Interviewer: An arginine near the C-terminus of Hypoxic response protein 1, an archaeal target, stands out in this site. What surrounds it, and what binds there?

Designer: It sits on a helix, near a hydrophobic patch edged with charged residues, and the backbone of a loop in our three-helix minibinder hydrogen-bonds to it. All structures and outcomes here are model predictions, untested by experiment.

Interviewer: The target sequence is: MSGGLARLVKDVMTREVLAVSPSTSVYRTAILMAERGVGSCVILSDEKLVGIVTERDFVRRVLAKGLPPRRTRVEKIMTSPVTVIGENATLEEAIEVMADQNVKRLVVVGDSGVTGIISVSDLIKVMGKTEADLSRLPRIFLARETER

The starting binder is: EEEEAEELIEEFFEELEEAPGEDPVEVAVRHYERIESSSLSESVRRRLARFILLQAILIKLYFDDD

The two are predicted to dock like this:
């Protein structure tokens, strides 16, 4: 019936979305992300999506730059504008947007605002389950990690 | 037909594992010739080629720009 490519973003997205204000410190944002077990966080200003940060951003834009986490506002290091996709888009459309914008995550929006986040990692796993045995993925990732 | 499609997908993933320094999209492009020469129907070949290309793009994005 539908292959993995016919599924919609809302069927596979991560629905747990942590949000903070632009003035929230990087330190507090990192604590919240760790407590919730999430790898990304959106920034809302007056309920408007204005940015996104990831764990990798904390390493590259805060720690590696020597910025003080307690005194650095997340808006200073967030990615803005945010690449978005509608919750009723297909998985193929999401992949095309990720490739076109060179991003690994999309913020999913619906009628009432942010409804989820979809990542390259989520899509790899979902598409593999639909079309192929996933047993090779750990070895592929290990081989490519060591090649780096 | 389903068994053959699964074998072609497995061969693609095997090649990705065995060539970790190579661009996954280039691996997918080479694999298209095997799909084209298969006994699969045109609709299945098209679906399989699209799946392999999209998977390669995802893997490329995952490892790109660390």
């Amino acid at each position: 019936m539908s292959g993995g490519l016919a599924r919609l973003v809302k069927d596979v997205m991560t629905r747990e979305v942590l949000a903070v204000s632009p003035s929230t410190s990087v330190y507090r944002t990192a604590i919240l992300m760790a407590e919730r077990g999430v790898g990304s966080c959106v920034i809302l200003s007056d309920e408007k999506l204005v940015g996104i940060v990831t764990e990798r951003d904390f390493v590259r834009r805060v720690l590696a730059k020597g910025l003080p986490p307690r005194r650095t506002r997340v808006e200073k290091i967030m990615t803005s504008p945010v690449t978005v996709i509608g919750e009723n888009a297909t998985l193929e459309e999401a992949i095309e947007v990720m490739a076109d914008q060179n991003v690994k995550r999309l913020v999913v929006v619906g009628d009432s605002g942010v409804t989820g986040i979809i990542s390259v990692s989520d899509l790899i796993k979902v598409m593999g389950k639909t079309e192929a045995d996933l047993s090779r993925l750990p070895r592929i990732f290990l081989a490519r990690e060591t090649e780096r | 037909e389903e068994e053959e499609a699964e074998e072609l997908i497995e061969e693609f993933f095997e090649e990705l594992e065995e060539a970790p320094g190579e661009d996954p999209v280039e691996v997918a492009v080479r694999h298209y010739e095997r799909i084209e020469s298969s006994s699969l129907s045109e609709s299945v070949r098209r679906r399989l080629a699209r799946f392999i290309l999209l998977q390669a793009i995802l893997i490329k994005l995952y490892f790109d720009d660390d």

Each trial mutates the incumbent, the best binder so far. Is the F13R/F63N variant a stronger binder?

Designer: No, it is predicted to be weaker. In the incumbent, helix 1's F13 rests against target A132, R136 and I140, while helix 3's F63 lies against target F141, E145, R148 and that arginine, R144. The variant cannot be placed reliably. Polar replacements probably sacrifice hydrophobic contact, though either could be responsible.

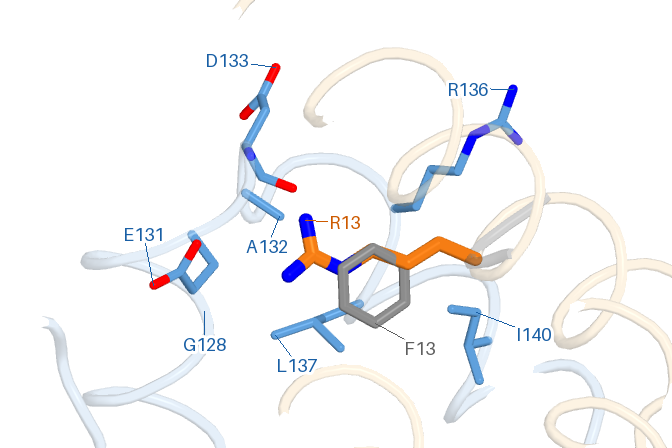
F13R near target A132, R136 and I140, with the old side chain gray, the new one orange and target residues blue. In every panel, a dashed line is a polar contact in that particular model; the text counts only contacts that most of the models share.

Interviewer: Were the binder to carry F51I/L61E, how would it fare?

Designer: Likely worse than the incumbent. On helix 3, F51 covers target M127 and E131, and L61 nestles among target M98, A99 and V120. No dependable binding mode emerges. I suspect the cost of burying a glutamate, but the smaller isoleucine may contribute.

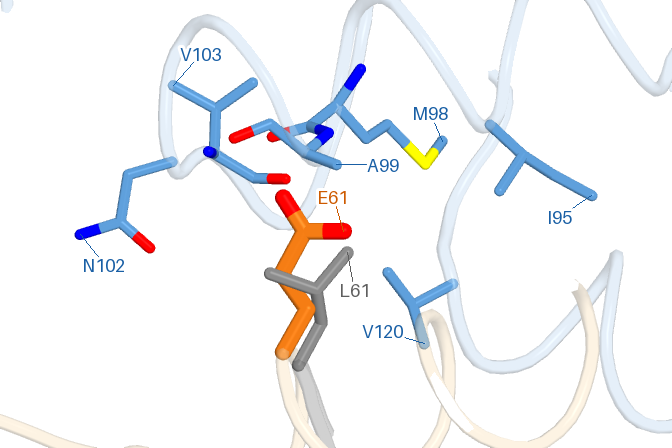
L61E beside target M98, A99 and V120, overlaid on the earlier pose.

Interviewer: What does D66Q do to binding?

Designer: Nothing notable; predicted binding holds steady. The binder's last residue trades a salt bridge with target K104 for a backbone hydrogen bond to target R60. Binder D65 pairs with target R56, while binder R50 loses packing against target E92. These exchanges may cancel, and D66 stays.

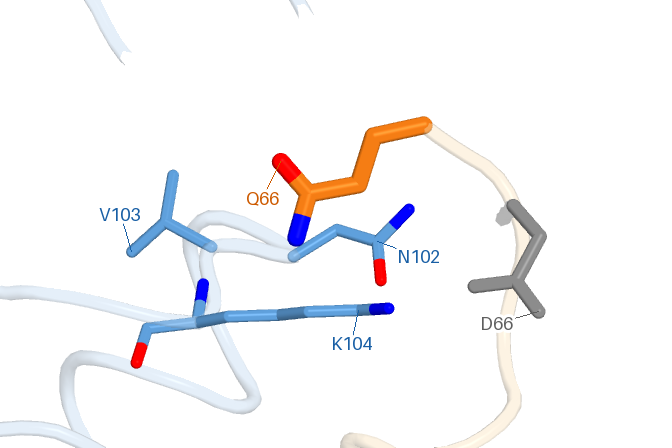
D66Q with target N102, V103 and K104, the old binder overlaid on the new pose.

Interviewer: Assuming the D64S variant were built, would it beat the incumbent?

Designer: Most likely, yes, so it becomes the incumbent. Both aspartate and serine at this tail position bond to target K104 through the backbone, so the contacts don't explain the gain. Perhaps removing a charge eases repulsion within the acidic tail.

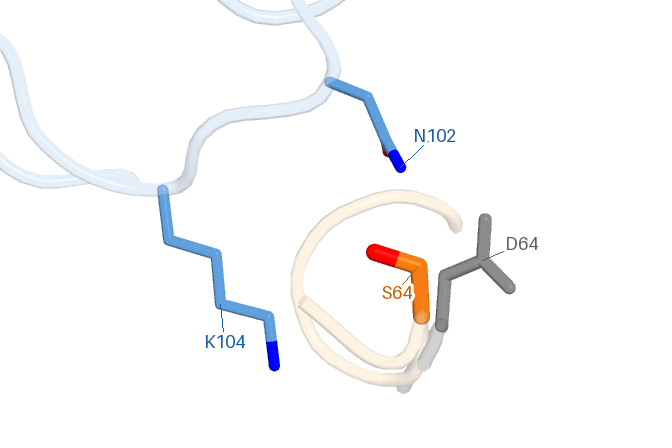
D64S beside target N102 and K104.

Interviewer: Assess whether E22Y/L58M/I59A is likely to gain or lose affinity.

Designer: Likely to lose a great deal. The loop's E22 makes a backbone hydrogen bond to target R144. On helix 3, L58 sits amid target I95, V120, L123 and I124, and I59 grazes the patch's edge. The variant's placement is uncertain. Disturbing the central leucine's fit is one plausible cause, but the mutations aren't separated.

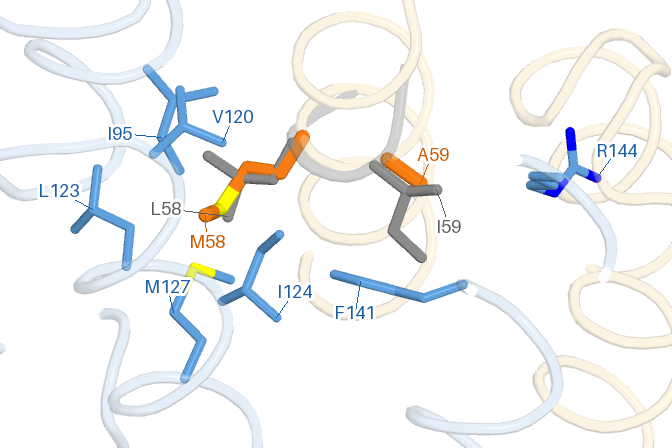
L58M and I59A near target I95, V120, L123, I124 and F141, overlaid on the earlier pose.

Interviewer: Does E14Q/E17W/P24E make a stronger binder?

Designer: No, a far weaker one by prediction, with no trustworthy complex. On helix 1, E14 touches target R136, and E17 forms salt bridges with R136 and R139. Helix 2's P24 leans on target R144. Removing acids opposite arginines probably hurts, and losing proline may loosen the adjoining loop.

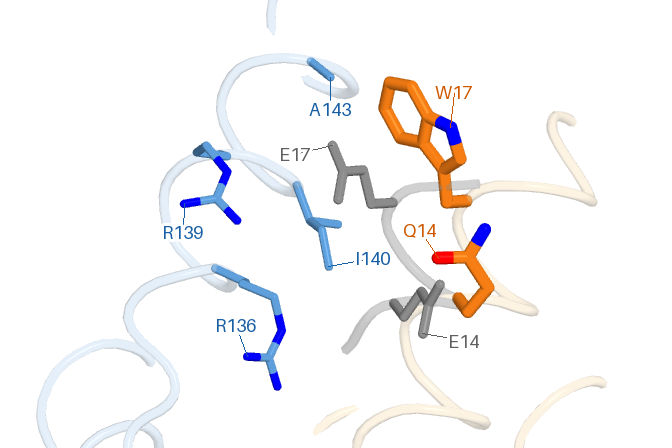
E17W and E14Q facing target R136, R139 and I140.

Interviewer: How would a binder carrying F63R alone fare?

Designer: Likely much worse than the incumbent, and this time the cause is a single mutation. The phenylalanine lies between target F141 and the long side chains of R144, E145 and R148. With arginine, no convincing pose appears. Presumably it forfeits the ring's packing and brings positive charge too near the target's arginines.

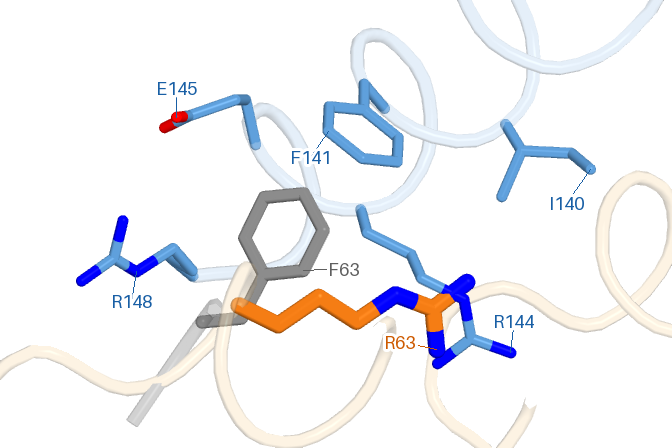
F63R among target F141, R144, E145 and R148, overlaid on the earlier pose.

Interviewer: What does I9L/A19V do to binding?

Designer: It weakens predicted binding. Helix 1's I9 touches target E131 and A132, and the loop's A19 offers its backbone to target R144. The variant's position is unresolved, and the contacts give no clear reason. A branched valine might distort the loop.

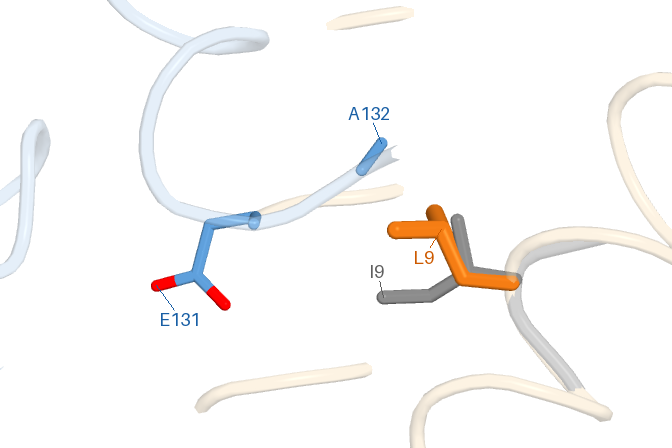
I9L next to target E131 and A132, overlaid on the earlier pose.

Interviewer: If L16A/E17N/Q55L/L61F were built, would it beat the incumbent?

Designer: Probably not; it would fall far short, and its docking is unreliable. Binder L16 covers target I140, E17 pairs with target R136 and R139, Q55 skims target I124 and M127, and L61 fits against target M98, A99 and V120. Lost packing, lost charge pairing or crowding by the new ring could each matter.

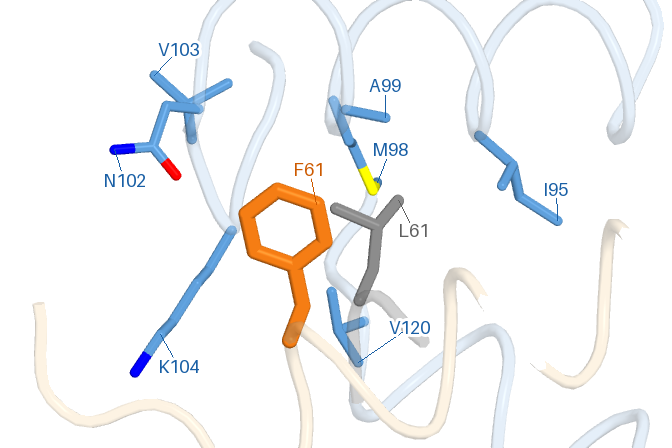
L61F beside target M98, A99 and V120.

Interviewer: Is L16E/D65V likely to gain or lose affinity?

Designer: Likely to lose heavily, with no credible arrangement on the target. A charge replaces the leucine that covers target I140, and valine cannot make the tail's salt bridge from D65 to target R148. Both look like chemical mismatches, though I can't apportion the loss.

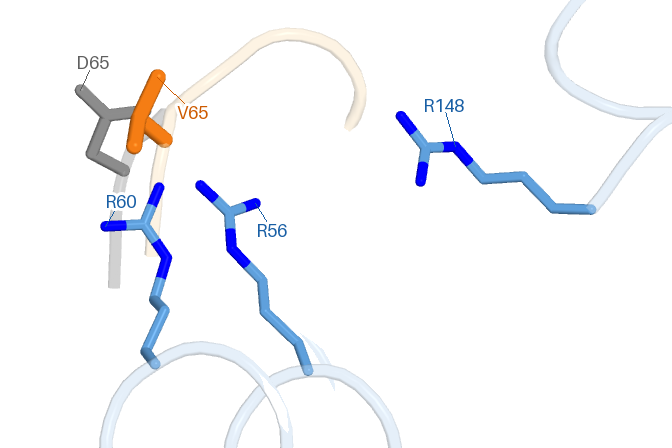
D65V near target R56, R60 and R148.

Interviewer: Is the F13L/F51D/L54Y/Q55F variant a stronger binder?

Designer: Yes, it is predicted to be stronger, and all four mutations carry forward. On helix 3, Y54 keeps contact with target L5, E92 and I95 and adds hydrogen bonds to E92 and E96. F55 settles against target M1, I124 and M127, where glutamine made only glancing contact. L13 keeps the phenylalanine's partners, whereas D51 gives up most of its predecessor's packing. The new aromatics plausibly drive the gain, but neither is isolated.

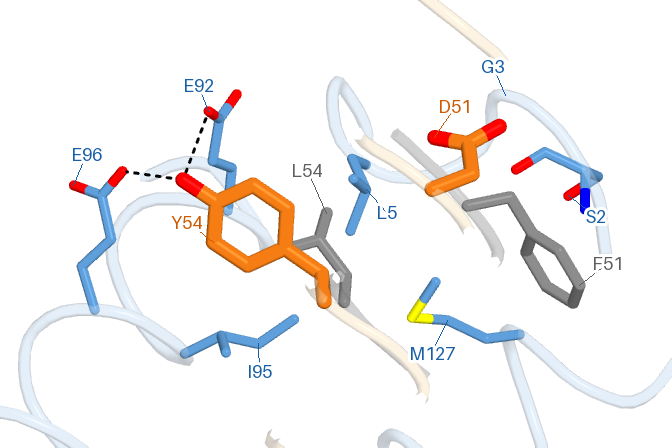
L54Y and F51D with target L5, E92, I95, E96 and M127.

Interviewer: Were the binder to carry E10R/D66N, how would it fare?

Designer: Likely better, making this the incumbent. Position 10 loses its salt bridge to target R136 and holds no lasting contact. N66 exchanges the bridge to target K104 for hydrogen bonds with target N102, including its backbone, and binder D65 gains a backbone bond to target R60. The tail's new fit may outweigh the lost charge pairs.

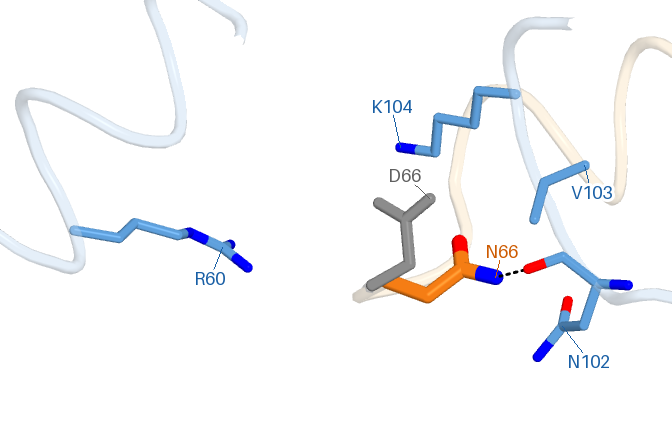
D66N with target R60, N102 and K104.

Interviewer: What does F63L do to binding?

Designer: It weakens it in the model. F63 spans target F141, R144, E145 and R148, with a backbone bond to R148, but leucine only brushes R144. The binder shifts, and its L13 and L16 leave target I140. Hydrophobicity alone seems insufficient; the broad ring may hold helix 1 in position too.

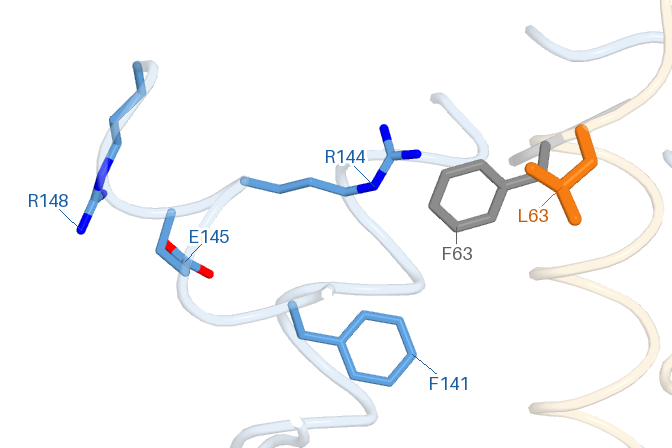
F63L among target F141, R144, E145 and R148.

Interviewer: Assuming L13F/S37A/D51F were built, would it come out ahead?

Designer: Probably not; they'd be even, so the incumbent stays. F51 regains target M127 and E131, but F13 moves from target I140 to A132 and P138, and binder L16 loses I140 and R144. Position 37, on helix 2, has no persistent target contact either way. Gains on helix 3 may offset losses on helix 1.

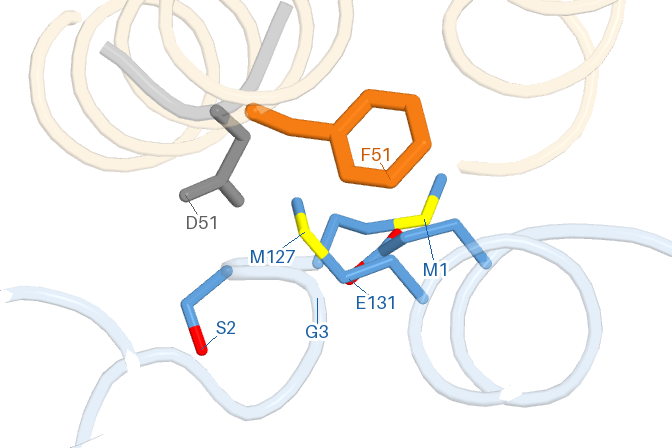
D51F near target M1, M127 and E131.

Interviewer: Assess the likely effect of E6K/A19D/R50A/L58E on affinity.

Designer: Likely a large loss, with no well-defined complex. Binder E6 has no regular partner, R50 just reaches target E92, and A19 bonds to target R144 through its backbone. L58E is my main suspect, since it puts a charge among target I95, V120, L123, I124 and M127, but it isn't tested alone.

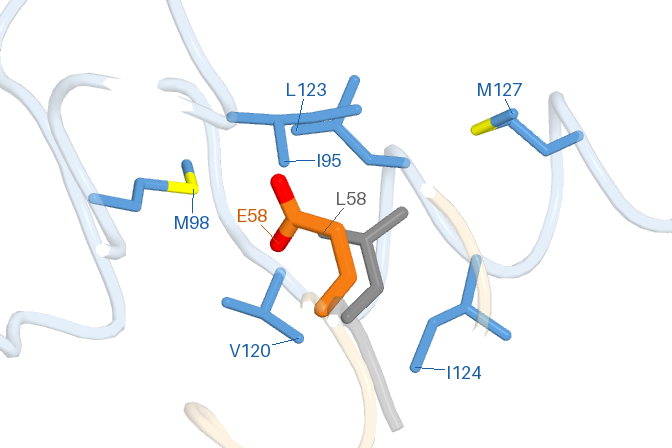
L58E amid target I95, V120, L123, I124 and M127, overlaid on the earlier pose.

Interviewer: Is R47E/D51F/A56G stronger than the incumbent?

Designer: Yes, the prediction is stronger, and it takes over. On helix 3, E47 rests against target M1 and S2, where arginine scarcely reached M1. F51 again covers target M127 and E131, while position 56 stays off the interface. D51F was also in the trial that came out even, so the accompanying mutations evidently matter.

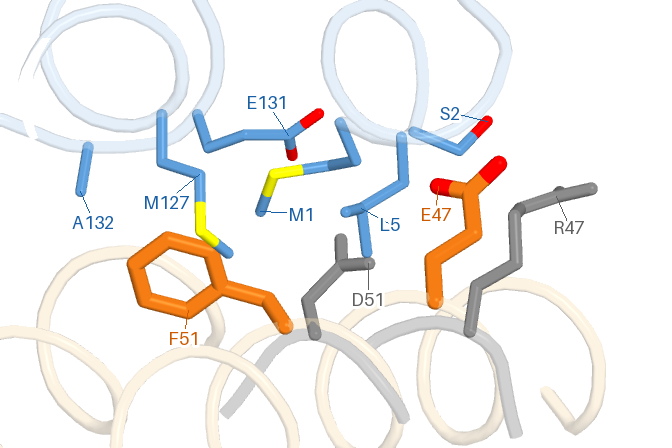
D51F and R47E with target M1, S2, M127 and E131.

Interviewer: How would I9L/L13F/F63L fare against that design?

Designer: Likely worse. L9 moves from target A132 to M1 and E131, F13 leaves target I140, and L63 keeps only a light touch on target R144. Binder A19 also loses its backbone bond to R144. This resembles the loosening seen with F63L alone, though the helix 1 mutations may add to it.

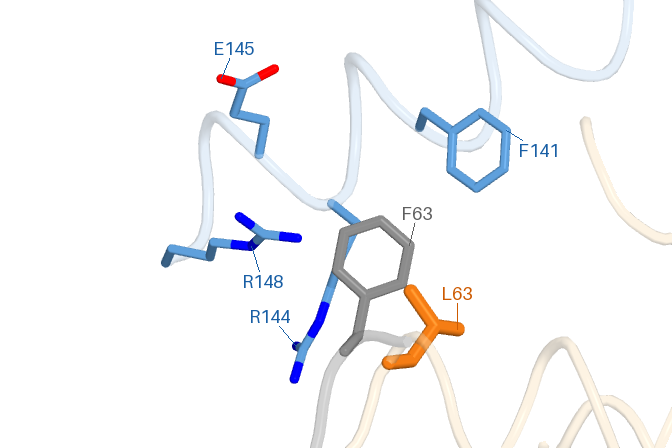
F63L beside target F141, R144, E145 and R148.

Interviewer: What does V29E/F63L do to binding?

Designer: It is expected to weaken it. Position 29, on helix 2, makes no sustained target contact before or after. L63 loses the ring's contacts, the binder shifts, and its L13 and L16 leave target I140. That again points to F63L, although glutamate could also disturb the binder's fold.

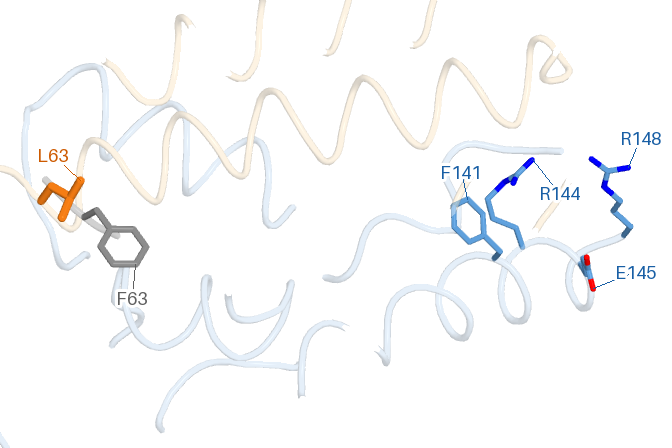
F63L with target F141, R144, E145 and R148.

Interviewer: Which design is best overall?

Designer: The one carrying E10R/F13L/R47E/L54Y/Q55F/A56G/D64S/D66N, with F51 restored. It is predicted to bind far better than the start, with a confidently modelled interface.

Its sequence is: EEEEAEELIREFLEELEEAPGEDPVEVAVRHYERIESSSLSESVRRELARFILYFGILIKLYFSDN

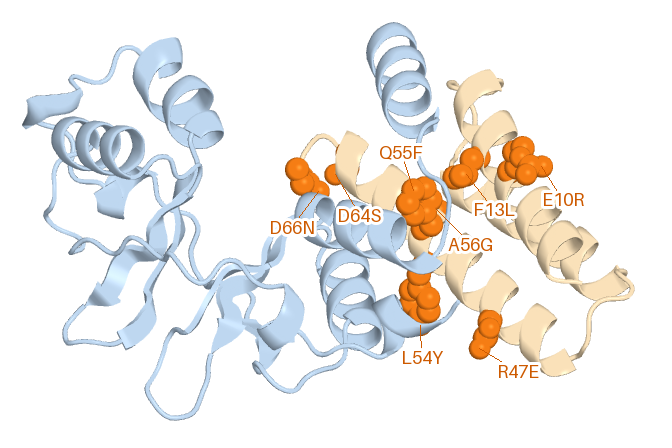
The final complex, with the target pale blue, the binder pale orange and side chains differing from the start as orange spheres.

Interviewer: What does this target want from a binder?

Designer: The predictions favor a hydrophobic helix face, with binder L58 and L61 against the patch around target I95, M98 and V120, and aromatics at 51, 55 and 62 over target M127 and I124. Tyrosine at 54 suits the boundary, where it can hydrogen-bond to target E96. The clearest requirement is F63 beside target F141 and R144, since arginine and leucine each lower predicted binding there.

Around that core, they favor binder L13 and L16 on target I140, acids at 14 and 17 facing target R136 and R139, and a loop presenting its backbone to target R144. In the tail, they favor S64 by target K104, D65 by target R148 and N66 by target N102. Avoid charges at binder positions 16, 58 and 61, and losing the acid at 17, although those warnings rest on combined mutations.